Nanobody design against YALI0C02893p

The surface this nanobody covers on YALI0C02893p, a protein of the yeast Yarrowia lipolytica, is built mainly from strands and loops near the two ends of the target chain. It presents small polar side chains, a lysine, two tyrosines and several glutamates.

Target sequence: MLVTTSCGKFQLELYDQDNQAAVLEFESLVDLNQISEKPISKSDKYLGVSVSKSSPPAVDSLKITGAGIVAFLDKQLIISVAPIPELTNASIFGRVSQGLAVVEALIDSSDPVIYSIEADSEGTY

Starting nanobody: QVQLQESGGGLVQAGGSLRLSCAASGSSISNDPAGWYRQAPGKQREFVAISLKRKTIYAGSVKGRFTISRDNAKNTVYLQMNSLEPEDTAVYYCNVYQGFGLYWGQGTQVTVSA

Predicted starting complex, target first:
Amino acid sequence: MLVTTSCGKFQLELYDQDNQAAVLEFESLVDLNQISEKPISKSDKYLGVSVSKSSPPAVDSLKITGAGIVAFLDKQLIISVAPIPELTNASIFGRVSQGLAVVEALIDSSDPVIYSIEADSEGTY
Amino acid sequence: QVQLQESGGGLVQAGGSLRLSCAASGSSISNDPAGWYRQAPGKQREFVAISLKRKTIYAGSVKGRFTISRDNAKNTVYLQMNSLEPEDTAVYYCNVYQGFGLYWGQGTQVTVSA
């Protein structure tokens, strides 16, 4: 999936085989426009976007070992910008596969915005 | 690598209109998000508008007055600016999201006099 932001584009790889429940929830939120143009919370550990549903269950085999890990946590969709070994209840379902520097730039931006999230399908604008 | 050239800026009285053009060369932009930003002296660059695959987003301060559009045959993005106010005075930049790069033009000056 391609994410277009105020700082550029980045690509997500979704872990369909490792956490299908969270991937389906994420795809549902994308289809319902529940992520784009929403307020972005920032910390030294992750970016977050509030979502209206309870987080899917965590998967024990997946851990936030570095930047660019995508998960649900406490009614938020998050993207990590550092390792978060203390988080054991995050429902990890993907990673930033390309364009991690854009996620890092969003942390430093004064007005970060996600404009759109799209499947990797092509089309004219 | 895509290169962008803005044109159509100038001096206009308040209430007037201008149309900015952003001509792309080096590659087609028909499959790429494209937008407009502006920067007034002493201020941070601010968002104006973006043309996405399924929607267009405008800054609140320009919504209803400005319109972004495309002519893919000319590889060009436009900004139609109506009901201009002195607060719209800035250098206007276009950008394009090509691959994982964000590419900018050199800017065109818009000056709105009272």

Residues are numbered sequentially along each chain, without an antibody numbering scheme. All structures and binding changes here are computed predictions, and none has been measured.

All three binding loops of the nanobody, CDR1 to CDR3, meet the target, as does part of its framework. Each design makes substitutions in the template, meaning the best binder so far, which at first is the starting nanobody.

1. Pro33Leu replaces a CDR1 proline that rests on target Thr4 and Tyr125. With this substitution on the binder, predicted binding is far down against the template. The model cannot place the variant reliably, so its contacts are unknown, but a larger nonpolar side chain may suit this rather polar spot poorly.

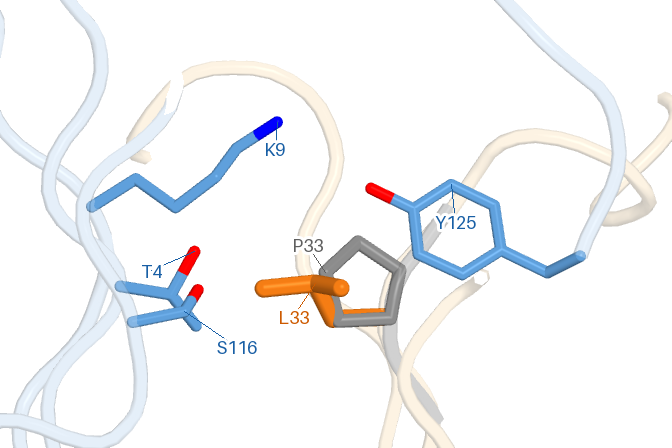
Pro33Leu overlaid on the template's pose near target Thr4, Lys9 and Tyr125, with the old side chain gray, the new one orange and target residues blue. The close-ups each come from a single predicted structure, whose polar contacts are dashed; some don't hold up in repeat predictions, and the text doesn't count them.

2. Ile50Leu changes a CDR2 residue that lies against target Tyr115. With leucine, modelled binding holds about steady, and the template keeps isoleucine. Leu50 still meets the same ring, although binder Lys53 loses its contact with target Glu118. The two isomers probably offer the tyrosine much the same nonpolar surface.

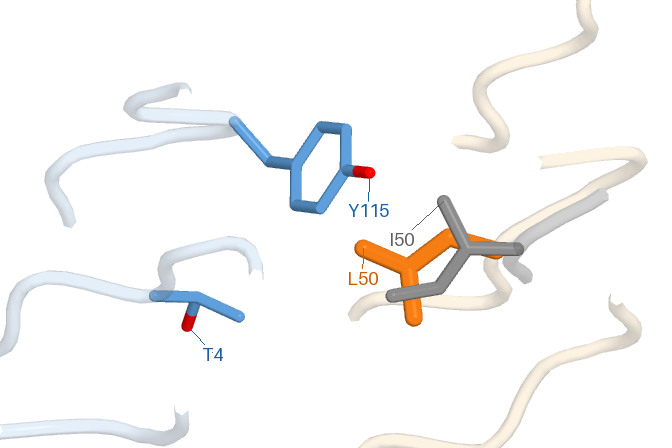
Ile50Leu beside target Thr4 and Tyr115.

3. Asp32Trp comes with Lys53Asn. Binder Asp32 only grazes target Tyr125, whereas Lys53 lies against target Glu118 and Tyr125 and hydrogen bonds to the backbone of Ser121 and Glu122. Predicted affinity turns out much lower. No dependable pose emerges. Losing a long cation beside an acidic stretch is a plausible cause, but the bulky tryptophan could also contribute.

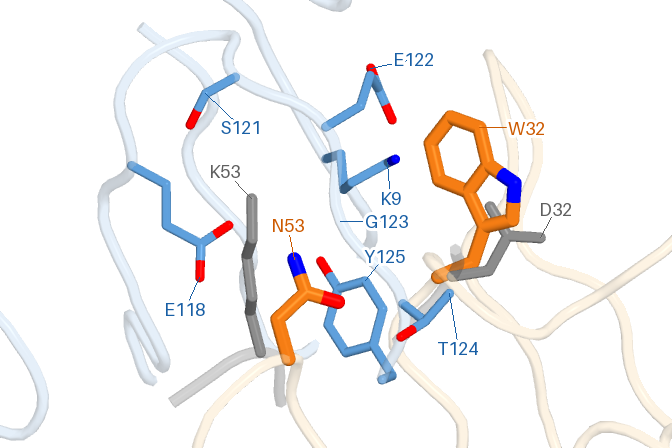
Asp32Trp and Lys53Asn overlaid on the template's pose near target Lys9, Glu118, Glu122 and Tyr125.

4. Ile50Asp is paired with Tyr97Met. Binder Ile50 touches target Tyr115, while Tyr97, in CDR3, covers target Thr4, Gly8 and Lys9 and hydrogen bonds to the backbone of Thr5. The pair probably impairs binding, according to the model. The new contacts are uncertain. Methionine lacks the ring and hydroxyl, and aspartate puts charge into a nonpolar contact, so either could be responsible.

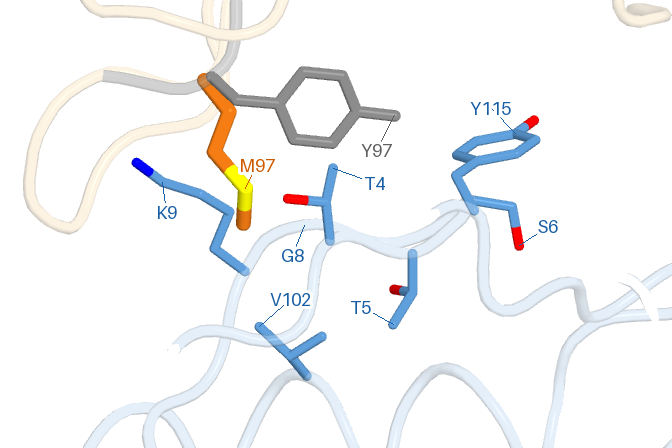
Tyr97Met overlaid on the template's pose near target Thr4, Thr5, Gly8 and Lys9.

5. Asp32Leu and Lys53Pro replace the aspartate that brushes target Tyr125 and the lysine that reaches the target backbone at Ser121 and Glu122. With both on the binder, computed binding is sharply down, and the complex has no clear arrangement. Proline cannot make the lysine's hydrogen bonds and may distort CDR2, though its effect cannot be separated from the leucine's.

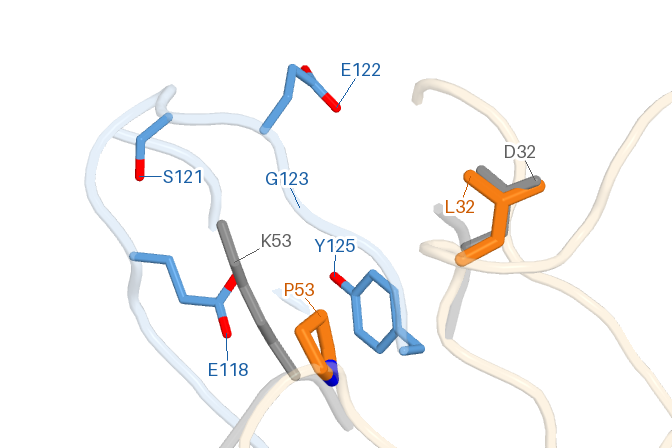
Asp32Leu and Lys53Pro overlaid on the template's pose near target Glu118, Ser121, Glu122 and Tyr125.

6. Ile57Gly and Tyr97Ser alter two patches. Binder Ile57 leans on target Glu37 and Tyr115, and Tyr97 on target Thr4, Gly8 and Lys9. With these substitutions, predicted binding weakens greatly. The variant cannot be positioned with confidence. Both side chains shrink considerably, so lost packing at either site is a likely cause.

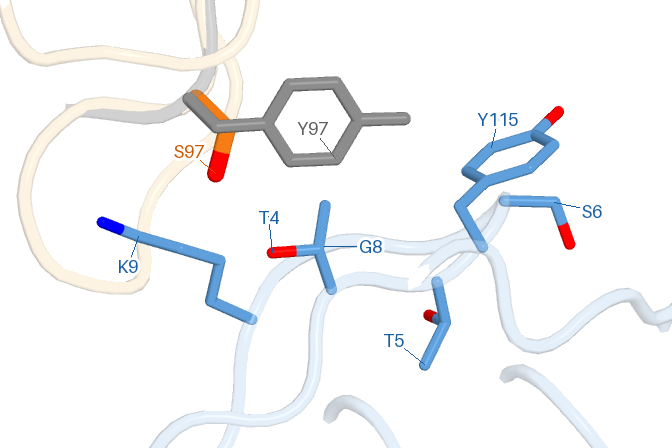
Tyr97Ser overlaid on the template's pose near target Thr4, Thr5, Gly8 and Lys9.

7. Leu52Phe and Arg54Ser both fall in CDR2. Binder Leu52 sits among target Thr4, Tyr115 and Ser116, and Arg54 makes only glancing contact with target Glu118. Modelled affinity turns out far lower, with no trustworthy pose. The phenyl ring may be too large for the leucine's place, or removing a positive charge near the glutamate may be costly.

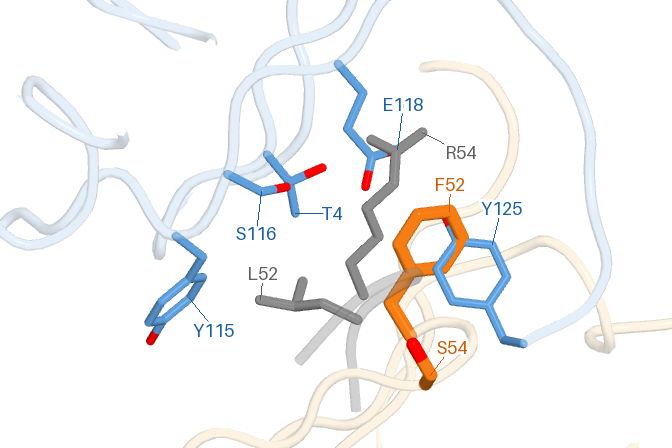
Leu52Phe and Arg54Ser overlaid on the template's pose near target Thr4, Tyr115, Ser116 and Glu118.

8. Ser51Asp changes a CDR2 serine that scarcely reaches target Tyr125. The substitution is expected to impair binding severely. The bound geometry is unresolved, and so slight an original contact does not explain the loss. One possibility is that the loop needs a small, neutral residue here to hold its shape.

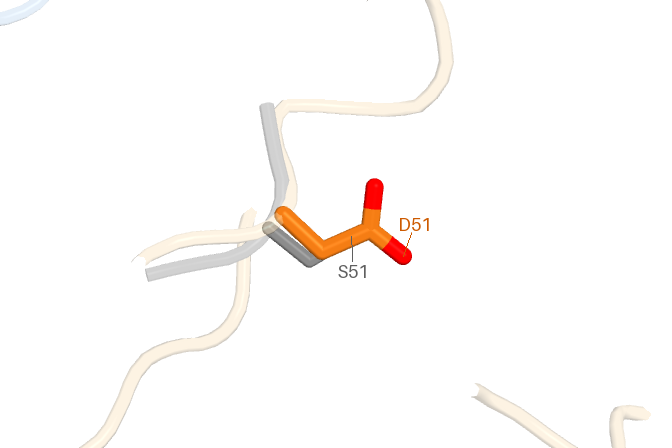
Ser51Asp, with no target residue close enough to be drawn.

9. Phe100Tyr adds a hydroxyl to a CDR3 ring that nestles among target Leu2, Lys9, Phe10, Gln11 and Gln98. This puts predicted binding far below the template's and leaves the new contacts undetermined. A hydroxyl needs room and, if buried, a hydrogen bond partner to replace water. This site may fail to provide one or both.

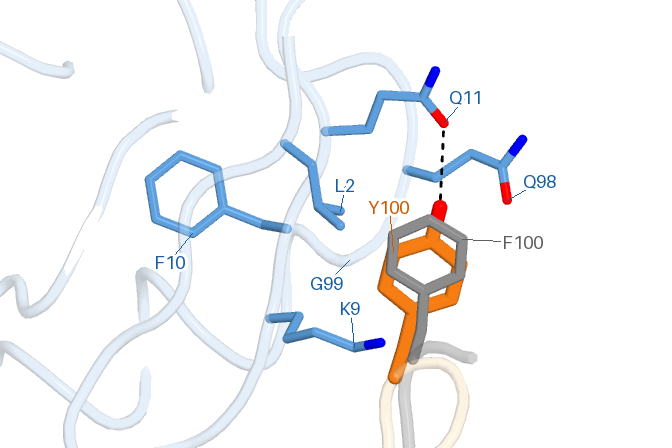
Phe100Tyr among target Leu2, Lys9, Phe10, Gln11 and Gln98.

10. Lys53Asp reverses the charge of the binder residue that meets target Glu118, Ser121, Glu122 and Tyr125. With aspartate, computed binding weakens drastically, and no convincing pose is found. A short acid is probably repelled by the glutamates and cannot donate the lysine's hydrogen bonds. Position 53 therefore matters on its own, which designs 3 and 5 could only suggest.

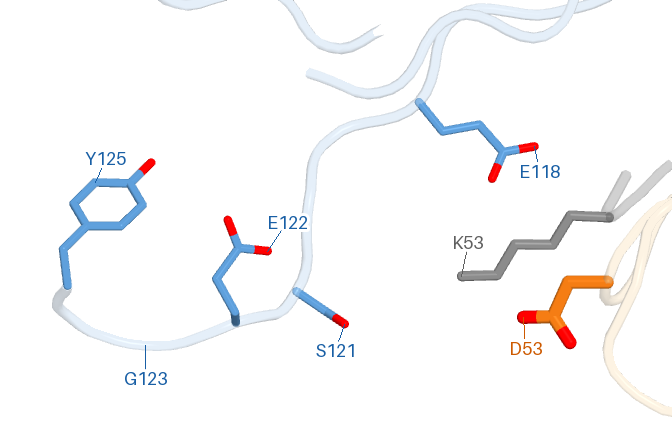
Lys53Asp beside target Glu118, Ser121, Glu122 and Tyr125.

11. Asp32Met and Ile50Gly replace a residue at the fringe of target Tyr125 and one that presses on target Tyr115. Predicted affinity comes out much lower. The model settles on no firm placement. Glycine removes the nonpolar side chain that leucine preserves in design 2, which could explain the loss, although the methionine may share responsibility.

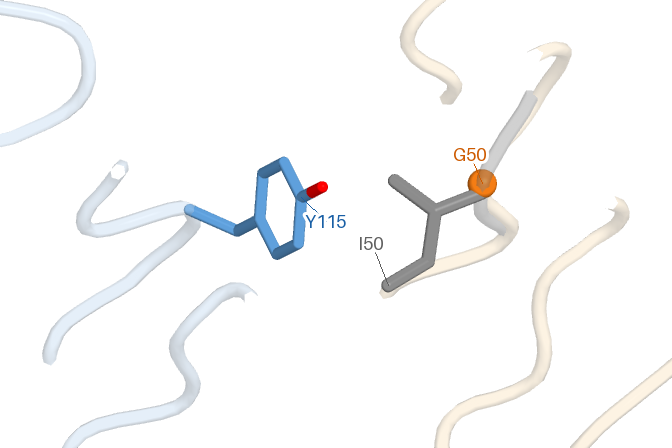
Ile50Gly overlaid on the template's pose near target Tyr115.

12. Tyr97Arg exchanges only the tyrosine that covers target Thr4, Gly8 and Lys9 and bonds to the backbone of Thr5. It probably impairs binding heavily, by the model's estimate. Without a reliable structure the reason is an inference: arginine gives up the aromatic ring and brings a positive charge close to target Lys9.

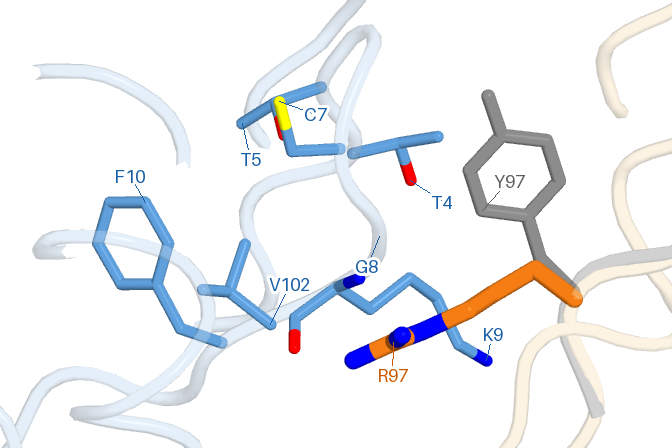
Tyr97Arg overlaid on the template's pose near target Thr4, Thr5, Gly8 and Lys9.

13. Ile57His and Tyr97Leu replace the isoleucine on target Glu37 and Tyr115 and the tyrosine on target Thr4, Gly8 and Lys9. With this pair on the binder, modelled binding is steeply down, and the pose is uncertain. The histidine may contribute, but every design lacking binder Tyr97 fares worse, which suggests that its ring and hydroxyl are hard to replace.

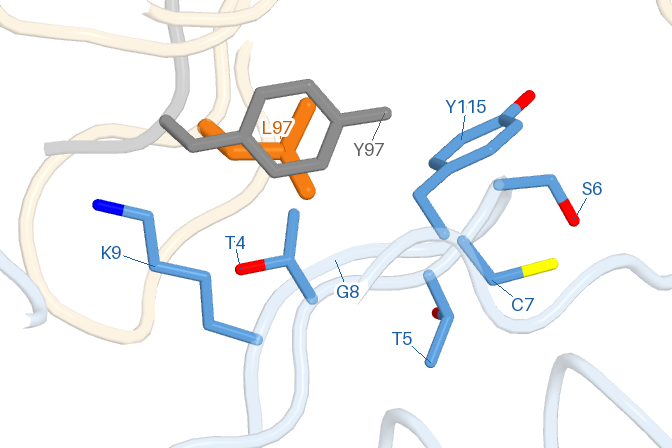
Tyr97Leu beside target Thr4, Thr5, Gly8 and Lys9.

14. Leu52Gly removes the side chain lying among target Thr4, Tyr115 and Ser116. With glycine, predicted binding weakens greatly. No new contacts can be assigned securely, but the substitution probably leaves a gap over the target's strands and may also loosen CDR2.

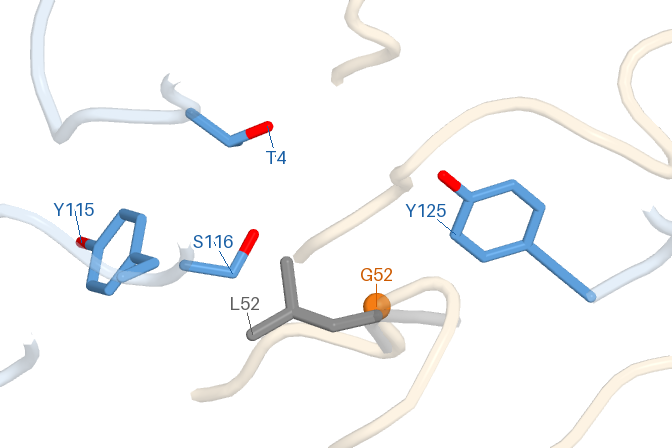
Leu52Gly overlaid on the template's pose near target Thr4, Tyr115 and Ser116.

15. Lys53Arg is combined with Gln98Leu. Binder Lys53 contacts target Glu118, Ser121, Glu122 and Tyr125, while the binder's Gln98, in CDR3, has no lasting contact with the target. Predicted affinity turns out higher, and this design replaces the starting nanobody as the template. Arg53 hydrogen bonds to the backbone of target Glu122 and lies against that residue and Tyr125, while Leu98 finds no steady partner. Elsewhere, binder Asp32 gains a salt bridge to target Lys9, and binder Phe100 now touches target Gly99. Arginine plausibly helps by keeping the positive charge while offering a broader, flat group for packing, but an indirect effect of the leucine cannot be excluded.

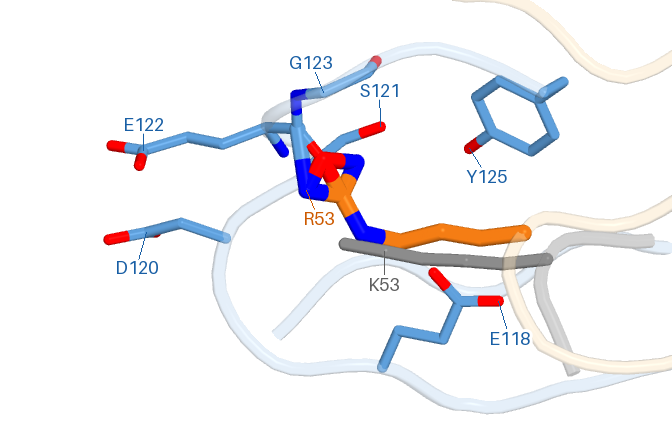
Lys53Arg beside target Glu118, Ser121, Glu122 and Tyr125.

16. Leu52His changes the leucine that, in the new template, rests on target Thr4 and Tyr115. The substitution is expected to impair binding strongly and is not kept. It yields no well-defined complex. Taken with the glycine and phenylalanine designs, the result suggests that this position prefers a medium-sized aliphatic side chain.

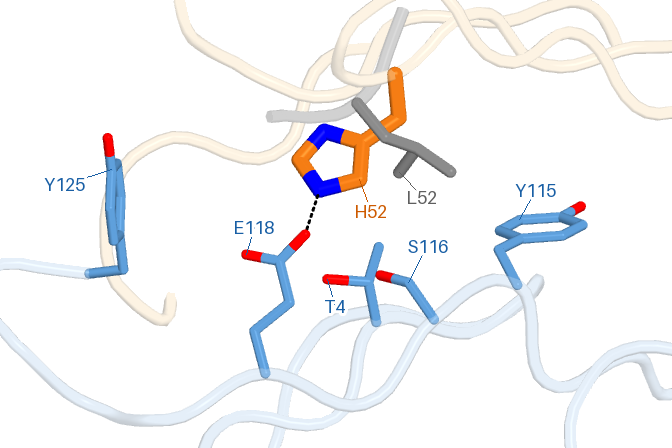
Leu52His beside target Thr4, Tyr115 and Ser116.

17. Pro33Asp replaces the CDR1 proline, which in this template touches target Thr4, Lys9 and Tyr125. With aspartate on the binder, predicted binding is up, and the substitution is kept. Asp33 forms a salt bridge with target Lys9 and hydrogen bonds to target Tyr125 through both backbone and side chain. The backbones of binder Asn31 and Asp32 also bond to that tyrosine, and binder Phe100 gains a backbone-to-backbone bond with target Lys9. In exchange, binder Ser30 loses its bond to target Tyr125, binder Asp32 its salt bridge, and binder Arg53 its bond to target Glu122. The gain probably reflects an acid well placed for the lysine, together with rearranged hydrogen bonding along CDR1. The leucine of design 1 offers neither a charge nor a polar side chain.

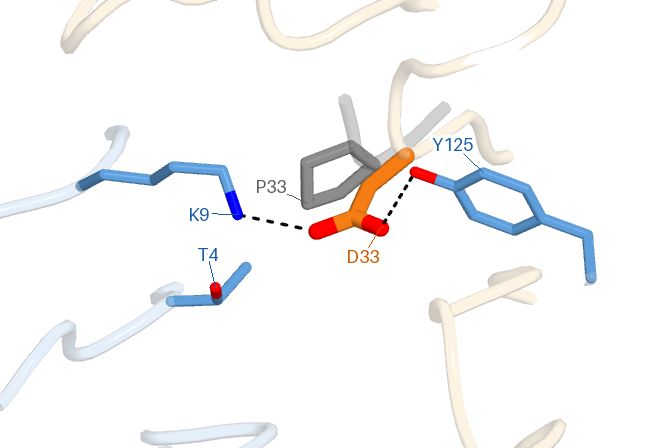
Pro33Asp beside target Thr4, Lys9 and Tyr125.

The best design overall is design 17, which carries Pro33Asp, Lys53Arg and Gln98Leu. Its predicted binding is far better than that of the starting nanobody, and its interface is modelled with moderate confidence.

Final nanobody: QVQLQESGGGLVQAGGSLRLSCAASGSSISNDDAGWYRQAPGKQREFVAISLRRKTIYAGSVKGRFTISRDNAKNTVYLQMNSLEPEDTAVYYCNVYLGFGLYWGQGTQVTVSA

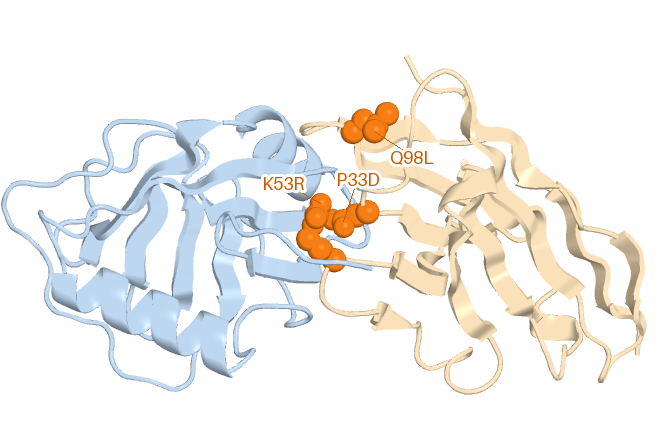
The whole final complex, with the target pale blue, the binder pale orange and the side chains that differ from the start as orange spheres.

The predictions favor a binder that matches the target's charges in two places. An aspartate at binder position 33 pairs with target Lys9 and joins the CDR1 backbone in bonding to target Tyr125. A long cation at position 53 lies along the target's acidic tail, and binder Arg54 beside it pairs with target Glu118. The favored residue at 53 is arginine, though it is tested only together with binder Leu98.

The predictions also favor conserving the packing residues: Leu52 over target Thr4 and Tyr115, isoleucine or leucine at 50 against that same tyrosine, Tyr97 beside target Thr4 and Lys9, and Phe100 at target Leu2 and Phe10. Binder Tyr37, Phe47 and Ile57 also surround target Tyr115, but no design tests them singly. The changes to avoid are leucine at 33, an acid at 51 or 53, glycine or a ring at 52, loss of the tyrosine at 97, and a hydroxyl on the ring at 100.